# Nanobody replacements against a DUF6841 domain-containing protein

The target was a DUF6841 domain-containing protein from Alphaproteobacteria.

Target sequence: MDAQVRKLFERYERLFRKSLAGDADMDEVTSVYASAFIAASPAGIMVGKNDDQLKQAMEQGYARYRAIGTKEMRIRDVRISPIDEHHCVAHVAWTSIFARKGQTDVTIDFDVHYLVQKLAGEPKIFGWVSGDEQEVLRKHGIA

Starting nanobody, numbered sequentially: QVQLQESGGGLVQPGGSLRLSCAASGTVFYLTILGWYRQAPGKERELVASISNIDETKYAESVEGRFTISRDNVKNTLYLQMNSLKPEDTAMYYCRDYWYDSWGQGTQVTVSS

All structures and binding outcomes here were computed rather than measured.

## Arg96Ile and Tyr100Leu

In the binder's CDR3 loop, Arg96 grazed the target's Gln134, while Tyr100 packed against and hydrogen-bonded to the target's Gln60. Together, the replacements pushed predicted binding upward, and this design became the current lead.

Ile96 packed against Gln134. Leu100 kept the Gln60 packing and engaged the target's Arg64 through both packing and a backbone hydrogen bond. Aliphatic side chains may have suited the methylene groups of these long polar residues.

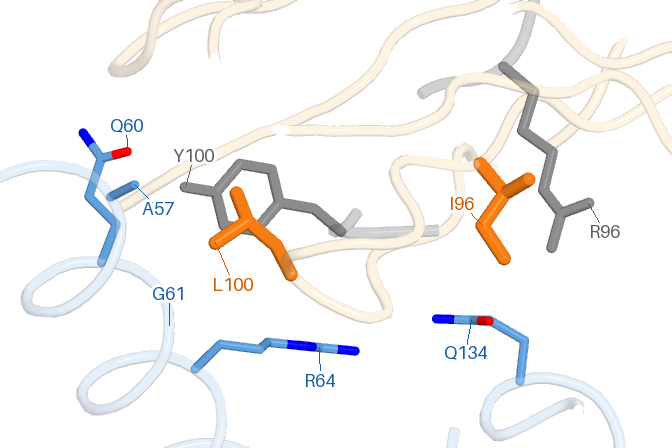
Arg96Ile and Tyr100Leu near the target's Gln60, Arg64 and Gln134, with old side chains gray, new ones orange and target residues blue. Dashes in these pictures mark polar contacts in a single prediction; the description keeps to bonds found in a majority of the models.

## Asp101Asn

CDR3's Asp101 touched the target's Arg64, Glu133, Gln134 and Leu137. Our model suggested that Asp101Asn enhanced recognition, and it was carried forward.

Asn101 kept those neighbors and hydrogen-bonded to the Gln134 backbone. Removing a negative charge beside Glu133 probably relieved repulsion.

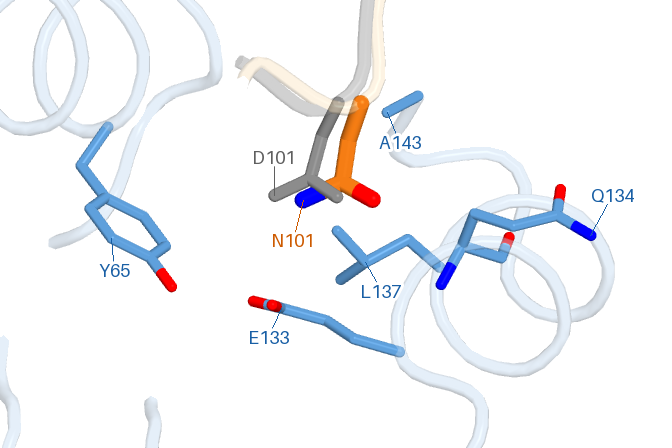
Asp101Asn near the target's Glu133, Gln134 and Leu137.

## Leu100Tyr

The binder's Leu100 lay against the target's Gln60 and Arg64. Restoring tyrosine reduced predicted affinity, so leucine stayed.

Tyr100 regained its Gln60 hydrogen bond and touched the target's Gly61, but did not pack on Arg64. The extra hydrogen bond apparently did not make up for a poorer fit.

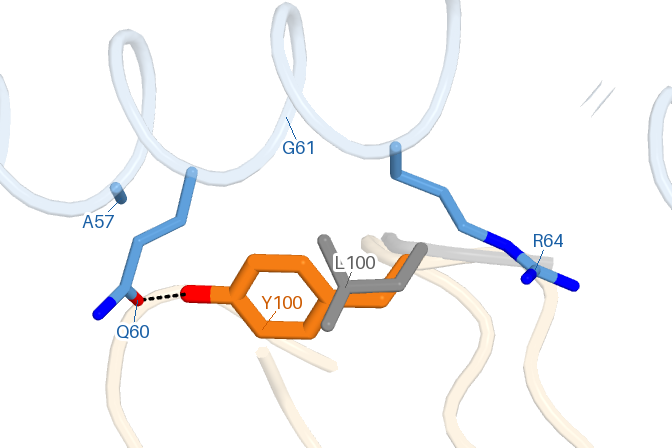
Leu100Tyr near the target's Gln60, Gly61 and Arg64.

## Glu56Ile

CDR2's Glu56 hydrogen-bonded to the backbone of the target's Ile45. Glu56Ile yielded a binder predicted to grip about as firmly as the current lead, and was not adopted.

Ile56 made no lasting contact. The lost bond may have been worth little, or been offset by new contacts from the binder's Leu31 and Asn101.

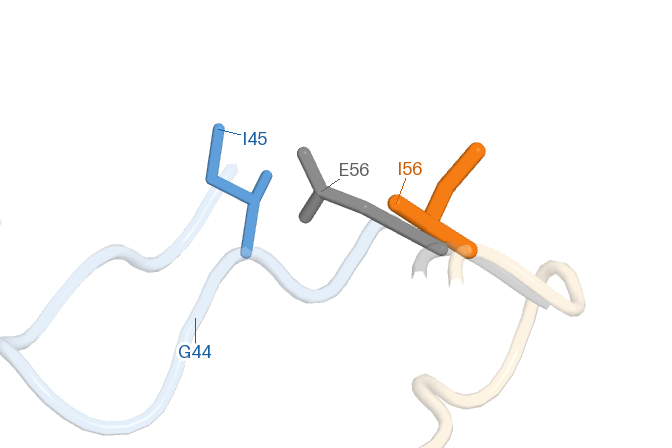
Glu56Ile near the target's Gly44 and Ile45.

## Thr27Ser and Asn101Leu

CDR1's Thr27 brushed the target's Gln60, and Asn101 met the target's Arg64, Glu133, Gln134 and Leu137. The pair seemed not to matter for predicted binding and was set aside.

Ser27 remained marginal. Leu101 lost the Gln134 hydrogen bond but added packing on the target's Tyr65, while the binder's Leu100 stopped packing on Arg64. Gains and losses plausibly cancelled.

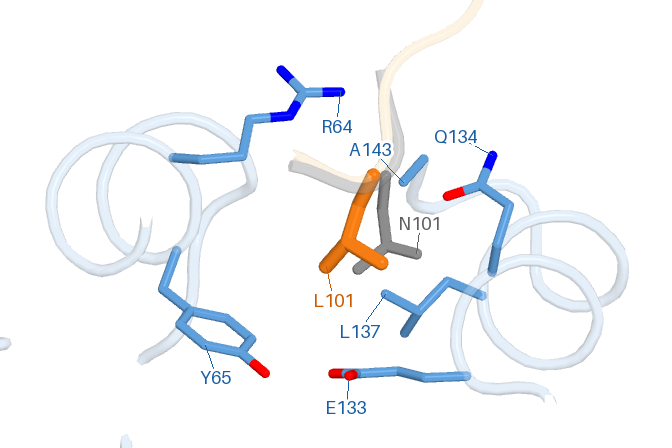
Asn101Leu near the target's Tyr65, Glu133, Gln134 and Leu137.

## Asn53Tyr and Ser102Thr

CDR2's Asn53 rested on the target's Met46 and hydrogen-bonded to the neighboring Val47 backbone; CDR3's Ser102 skimmed the target's Arg64. Predicted binding worsened sharply, and both replacements were dropped.

The complex could not be modelled reliably. A bulky ring against the target's strand was the likelier culprit, though it was not tested alone.

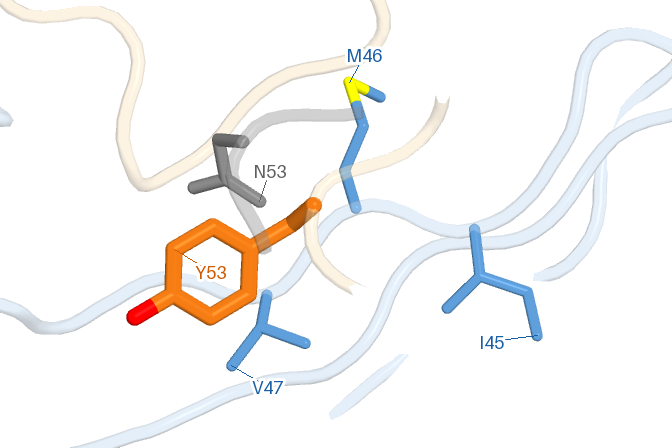
Asn53Tyr near the target's Ile45, Met46 and Val47.

## Thr32Ser and Ile33Tyr

In CDR1, Thr32 grazed the target's Met46, and Ile33 packed on the target's Ala43 and Gly44. The pair drove predicted binding far downward and was discarded.

No dependable binding geometry emerged. Alanine and glycine let a partner approach closely, so tyrosine may have lacked room, although Ser32 could also have contributed.

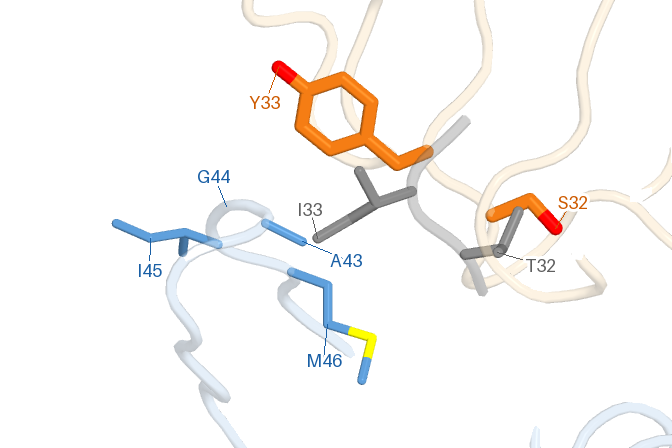
Thr32Ser and Ile33Tyr near the target's Ala43, Gly44 and Met46.

## Asn53Asp and Leu100Val

The binder's Asn53 contacted the target's Met46 and Val47, and Leu100 spanned the target's Gln60 and Arg64. Our model suggested that the pair greatly hindered recognition, so the current lead stood.

Asp53 preserved the contacts but put a charge beside nonpolar residues. The shorter Val100 no longer packed on Arg64, and the binder's Leu31 and Asn101 also lost contacts. Either replacement could have been responsible.

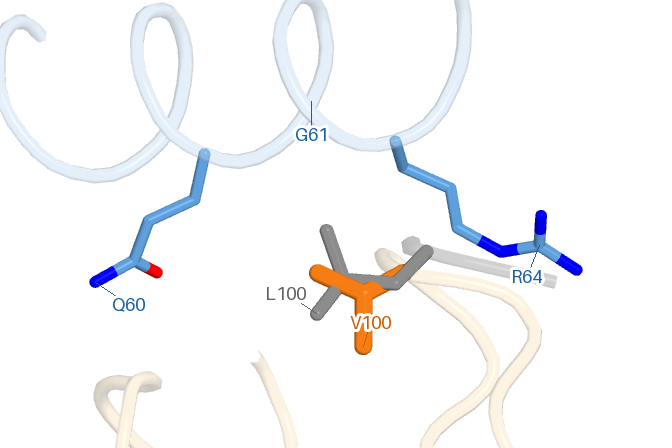
Leu100Val near the target's Gln60, Gly61 and Arg64.

## Ser50Tyr and Tyr98Gly

CDR2's Ser50 lightly touched the target's Ala43, while CDR3's Tyr98 packed on both Ala43 and the target's Gln134. This variant was strongly affinity-reducing in the prediction and was not kept.

Tyr50 packed on Ala43, but Gly98 only brushed Gln134. Losing a ring that bridged two parts of the target probably hurt, though crowding by Tyr50 remained possible.

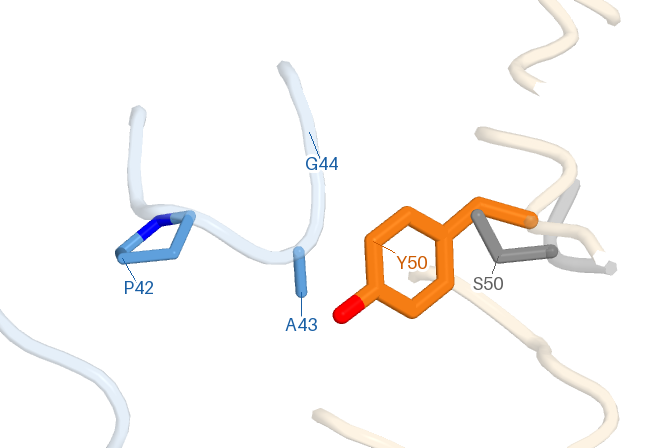
Ser50Tyr near the target's Pro42, Ala43 and Gly44.

## Leu100Trp

The binder's Leu100 sat against the target's helix at Gln60 and Arg64. Leu100Trp yielded a binder predicted to grip far less firmly, and leucine was retained.

Trp100 packed on the target's Ala57, Gln60 and Gly61 but not Arg64, while the binder's Asn101 lost its packing on the target's Glu133 and Leu137. The large indole appeared to unsettle the neighboring part of the loop.

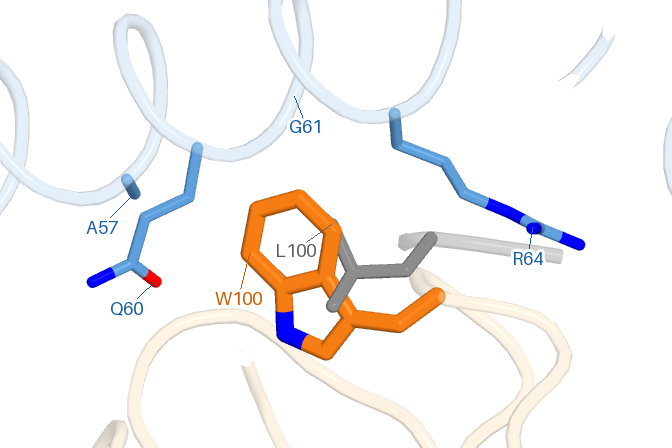
Leu100Trp near the target's Ala57, Gln60, Gly61 and Arg64.

## Leu31Ile and Asn101Lys

CDR1's Leu31 packed on the target's Gln53, Leu54 and Ala57, and Asn101 lay among the target's Arg64, Glu133, Gln134 and Leu137. The pair seemed to leave modelled binding about level and was not adopted.

Ile31 shifted to the target's Phe37. Lys101 traded Gln134 for the target's Tyr65, and the binder's Leu100 again lost its Arg64 packing. Position 101 appeared tolerant, though a positive charge brought no evident benefit.

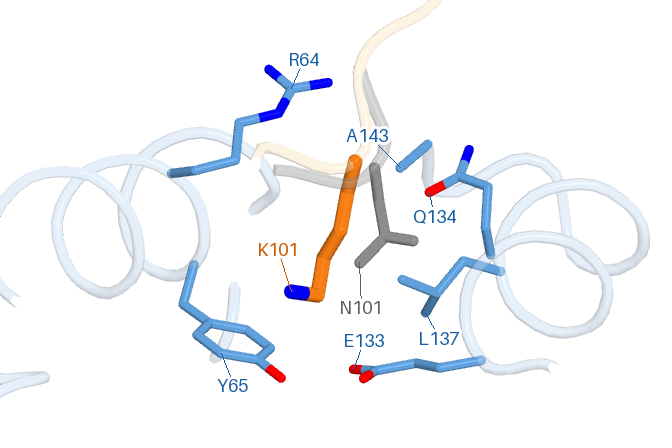
Asn101Lys near the target's Tyr65, Glu133, Gln134 and Leu137.

## Leu100Glu

The binder's Leu100 packed on the target's Gln60 and positively charged Arg64. Predicted binding with Leu100Glu worsened, leaving the current lead in place.

Glu100 kept the Gln60 packing and the backbone hydrogen bond to Arg64, but neither packed on that arginine nor formed a salt bridge. The site seemed to favor leucine's nonpolar shape over an opposite charge.

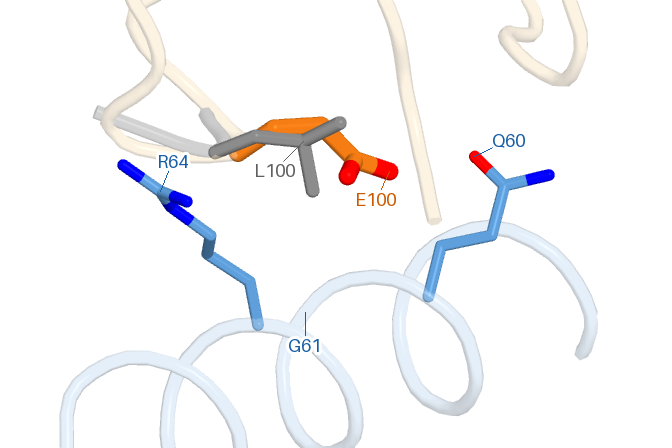
Leu100Glu near the target's Gln60, Gly61 and Arg64.

## Tyr30Asn and Ser102Tyr

CDR1's Tyr30 packed on the target's Gln53, and CDR3's Ser102 grazed the target's Arg64. The pair moved predicted binding upward, and both replacements entered the current lead.

Asn30 and Tyr102 touched those same partners only lightly, while the binder's Leu31 exchanged the target's Gln53 and Ala57 for Met46. These contacts did not explain the gain.

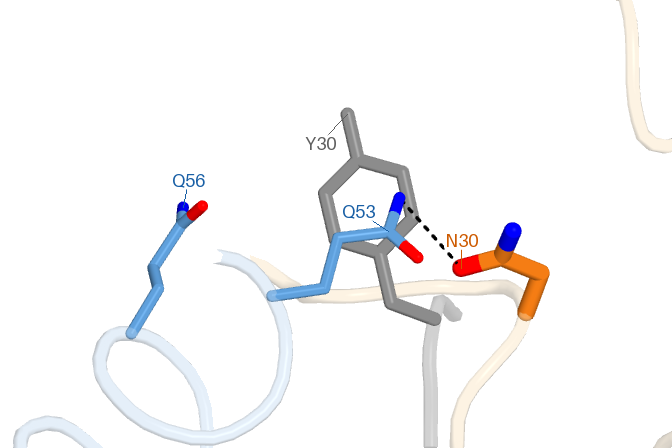
Tyr30Asn near the target's Gln53 and Gln56.

## Leu31Phe and Ile33Leu

The binder's Leu31 now touched the target's Met46 and Leu54, and Ile33 covered the target's Ala43, Gly44 and Met46. Our model suggested little effect on recognition, so neither replacement was kept.

Leu33 preserved its contacts, and Phe31 added the target's Phe37, Gln53 and Ala57. However, the binder's Ser52 lost its hydrogen bond to the target's Ile45 backbone, perhaps offsetting the extra packing.

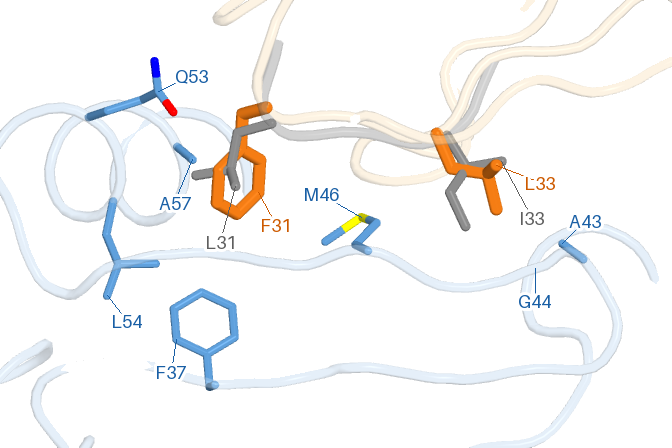
Leu31Phe and Ile33Leu near the target's Phe37, Ala43, Met46 and Leu54.

## Thr27Ser and Thr32Ile

CDR1's Thr27 and Thr32 only skimmed the target's Gln60 and Met46, respectively. The variant lowered predicted affinity and was dropped.

Ser27 had no stable contact, and Ile32 stayed marginal. The binder's Leu31 left the target's Leu54, and Ser52 lost its bond to the target's Ile45. Since Thr27Ser had appeared in a neutral pair, Ile32 was the likelier cause, perhaps through altered loop shape.

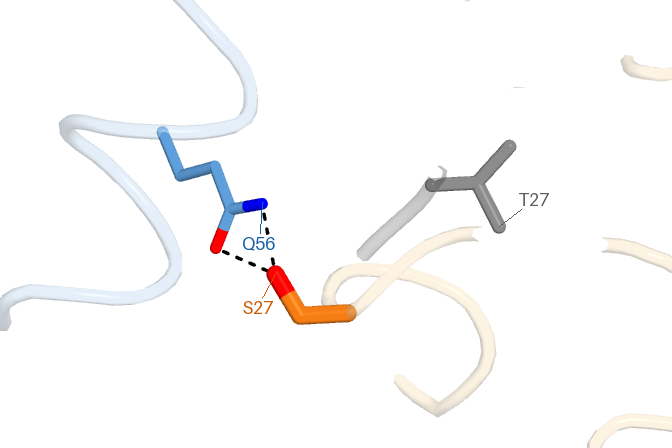
Thr27Ser near the target's Gln56, with the old binder laid onto the new pose.

## Lys58Arg and Tyr102Phe

CDR2's Lys58 hydrogen-bonded to the backbone of the target's Pro42, and Tyr102 brushed the target's Arg64. The resulting binder was predicted to grip about as firmly, and the current lead remained.

Arg58 kept the hydrogen bond, and Phe102 packed on Arg64. Both replacements conserved the side chain's character, which probably explained the tolerance.

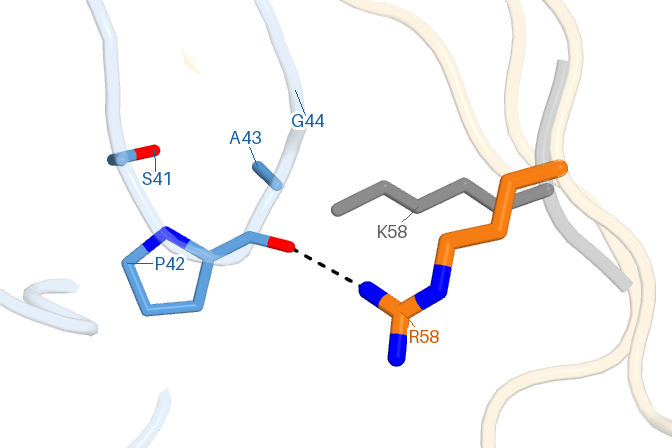
Lys58Arg near the target's Ser41, Pro42 and Ala43.

## Thr32Pro and Leu100Tyr

The binder's Thr32 grazed the target's Met46, while Leu100 packed on the target's Gln60 and Arg64. The pair seemed to hurt predicted binding badly and was discarded.

Tyr100 again traded Arg64 packing for the target's Gly61 and a Gln60 hydrogen bond. Pro32 stayed marginal, and the binder's Leu31 and Ser52 lost the same contacts as with Ile32. Proline may have distorted CDR1, compounding the penalty seen for tyrosine alone.

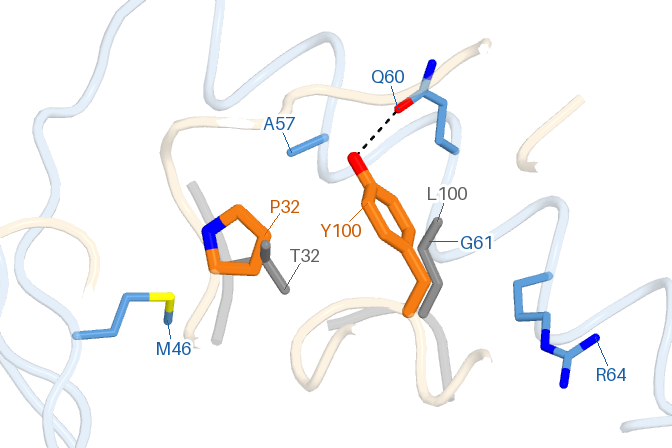
Thr32Pro and Leu100Tyr near the target's Met46, Gln60, Gly61 and Arg64.

## What this target wants from a binder

The best design carried Tyr30Asn, Arg96Ile, Tyr100Leu, Asp101Asn and Ser102Tyr. It was predicted to bind far better than the starting nanobody, with a confidently modelled interface.

Final sequence: QVQLQESGGGLVQPGGSLRLSCAASGTVFNLTILGWYRQAPGKERELVASISNIDETKYAESVEGRFTISRDNVKNTLYLQMNSLKPEDTAMYYCIDYWLNYWGQGTQVTVSS

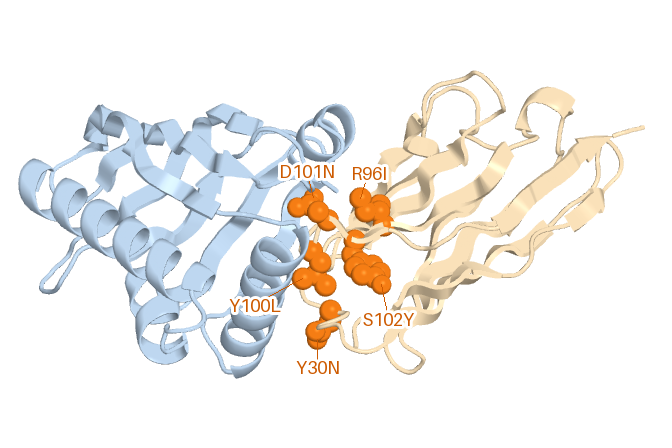
The final complex, with the target pale blue, the binder pale orange and side chains that differ from the start as orange spheres.

Against the target's helices, the predictions favored a largely nonpolar CDR3. Ile96 and Tyr98 covered the target's Gln134, Trp99 (never varied) packed on its Met46, Ala57 and Met58, and Leu100 fitted its Gln60 and Arg64. At position 100, leucine outperformed tyrosine, tryptophan and glutamate. At 101, near the target's Glu133, asparagine beat aspartate, while leucine and lysine appeared tolerable.

Along the target's Pro42 to Val47, the predictions favored an aliphatic residue at binder position 33, with Ser50, Ser52, Asn53 and Lys58 hydrogen-bonding to the target's backbone. Glu56's bond appeared dispensable, and position 31 accepted several hydrophobic side chains.

The clearest things to avoid were large rings or an acid at 100 and aspartate at 101. Evidence from paired replacements also argued, less firmly, against tyrosine at 33, 50 or 53, aspartate at 53, valine at 100, glycine at 98, and replacing Thr32.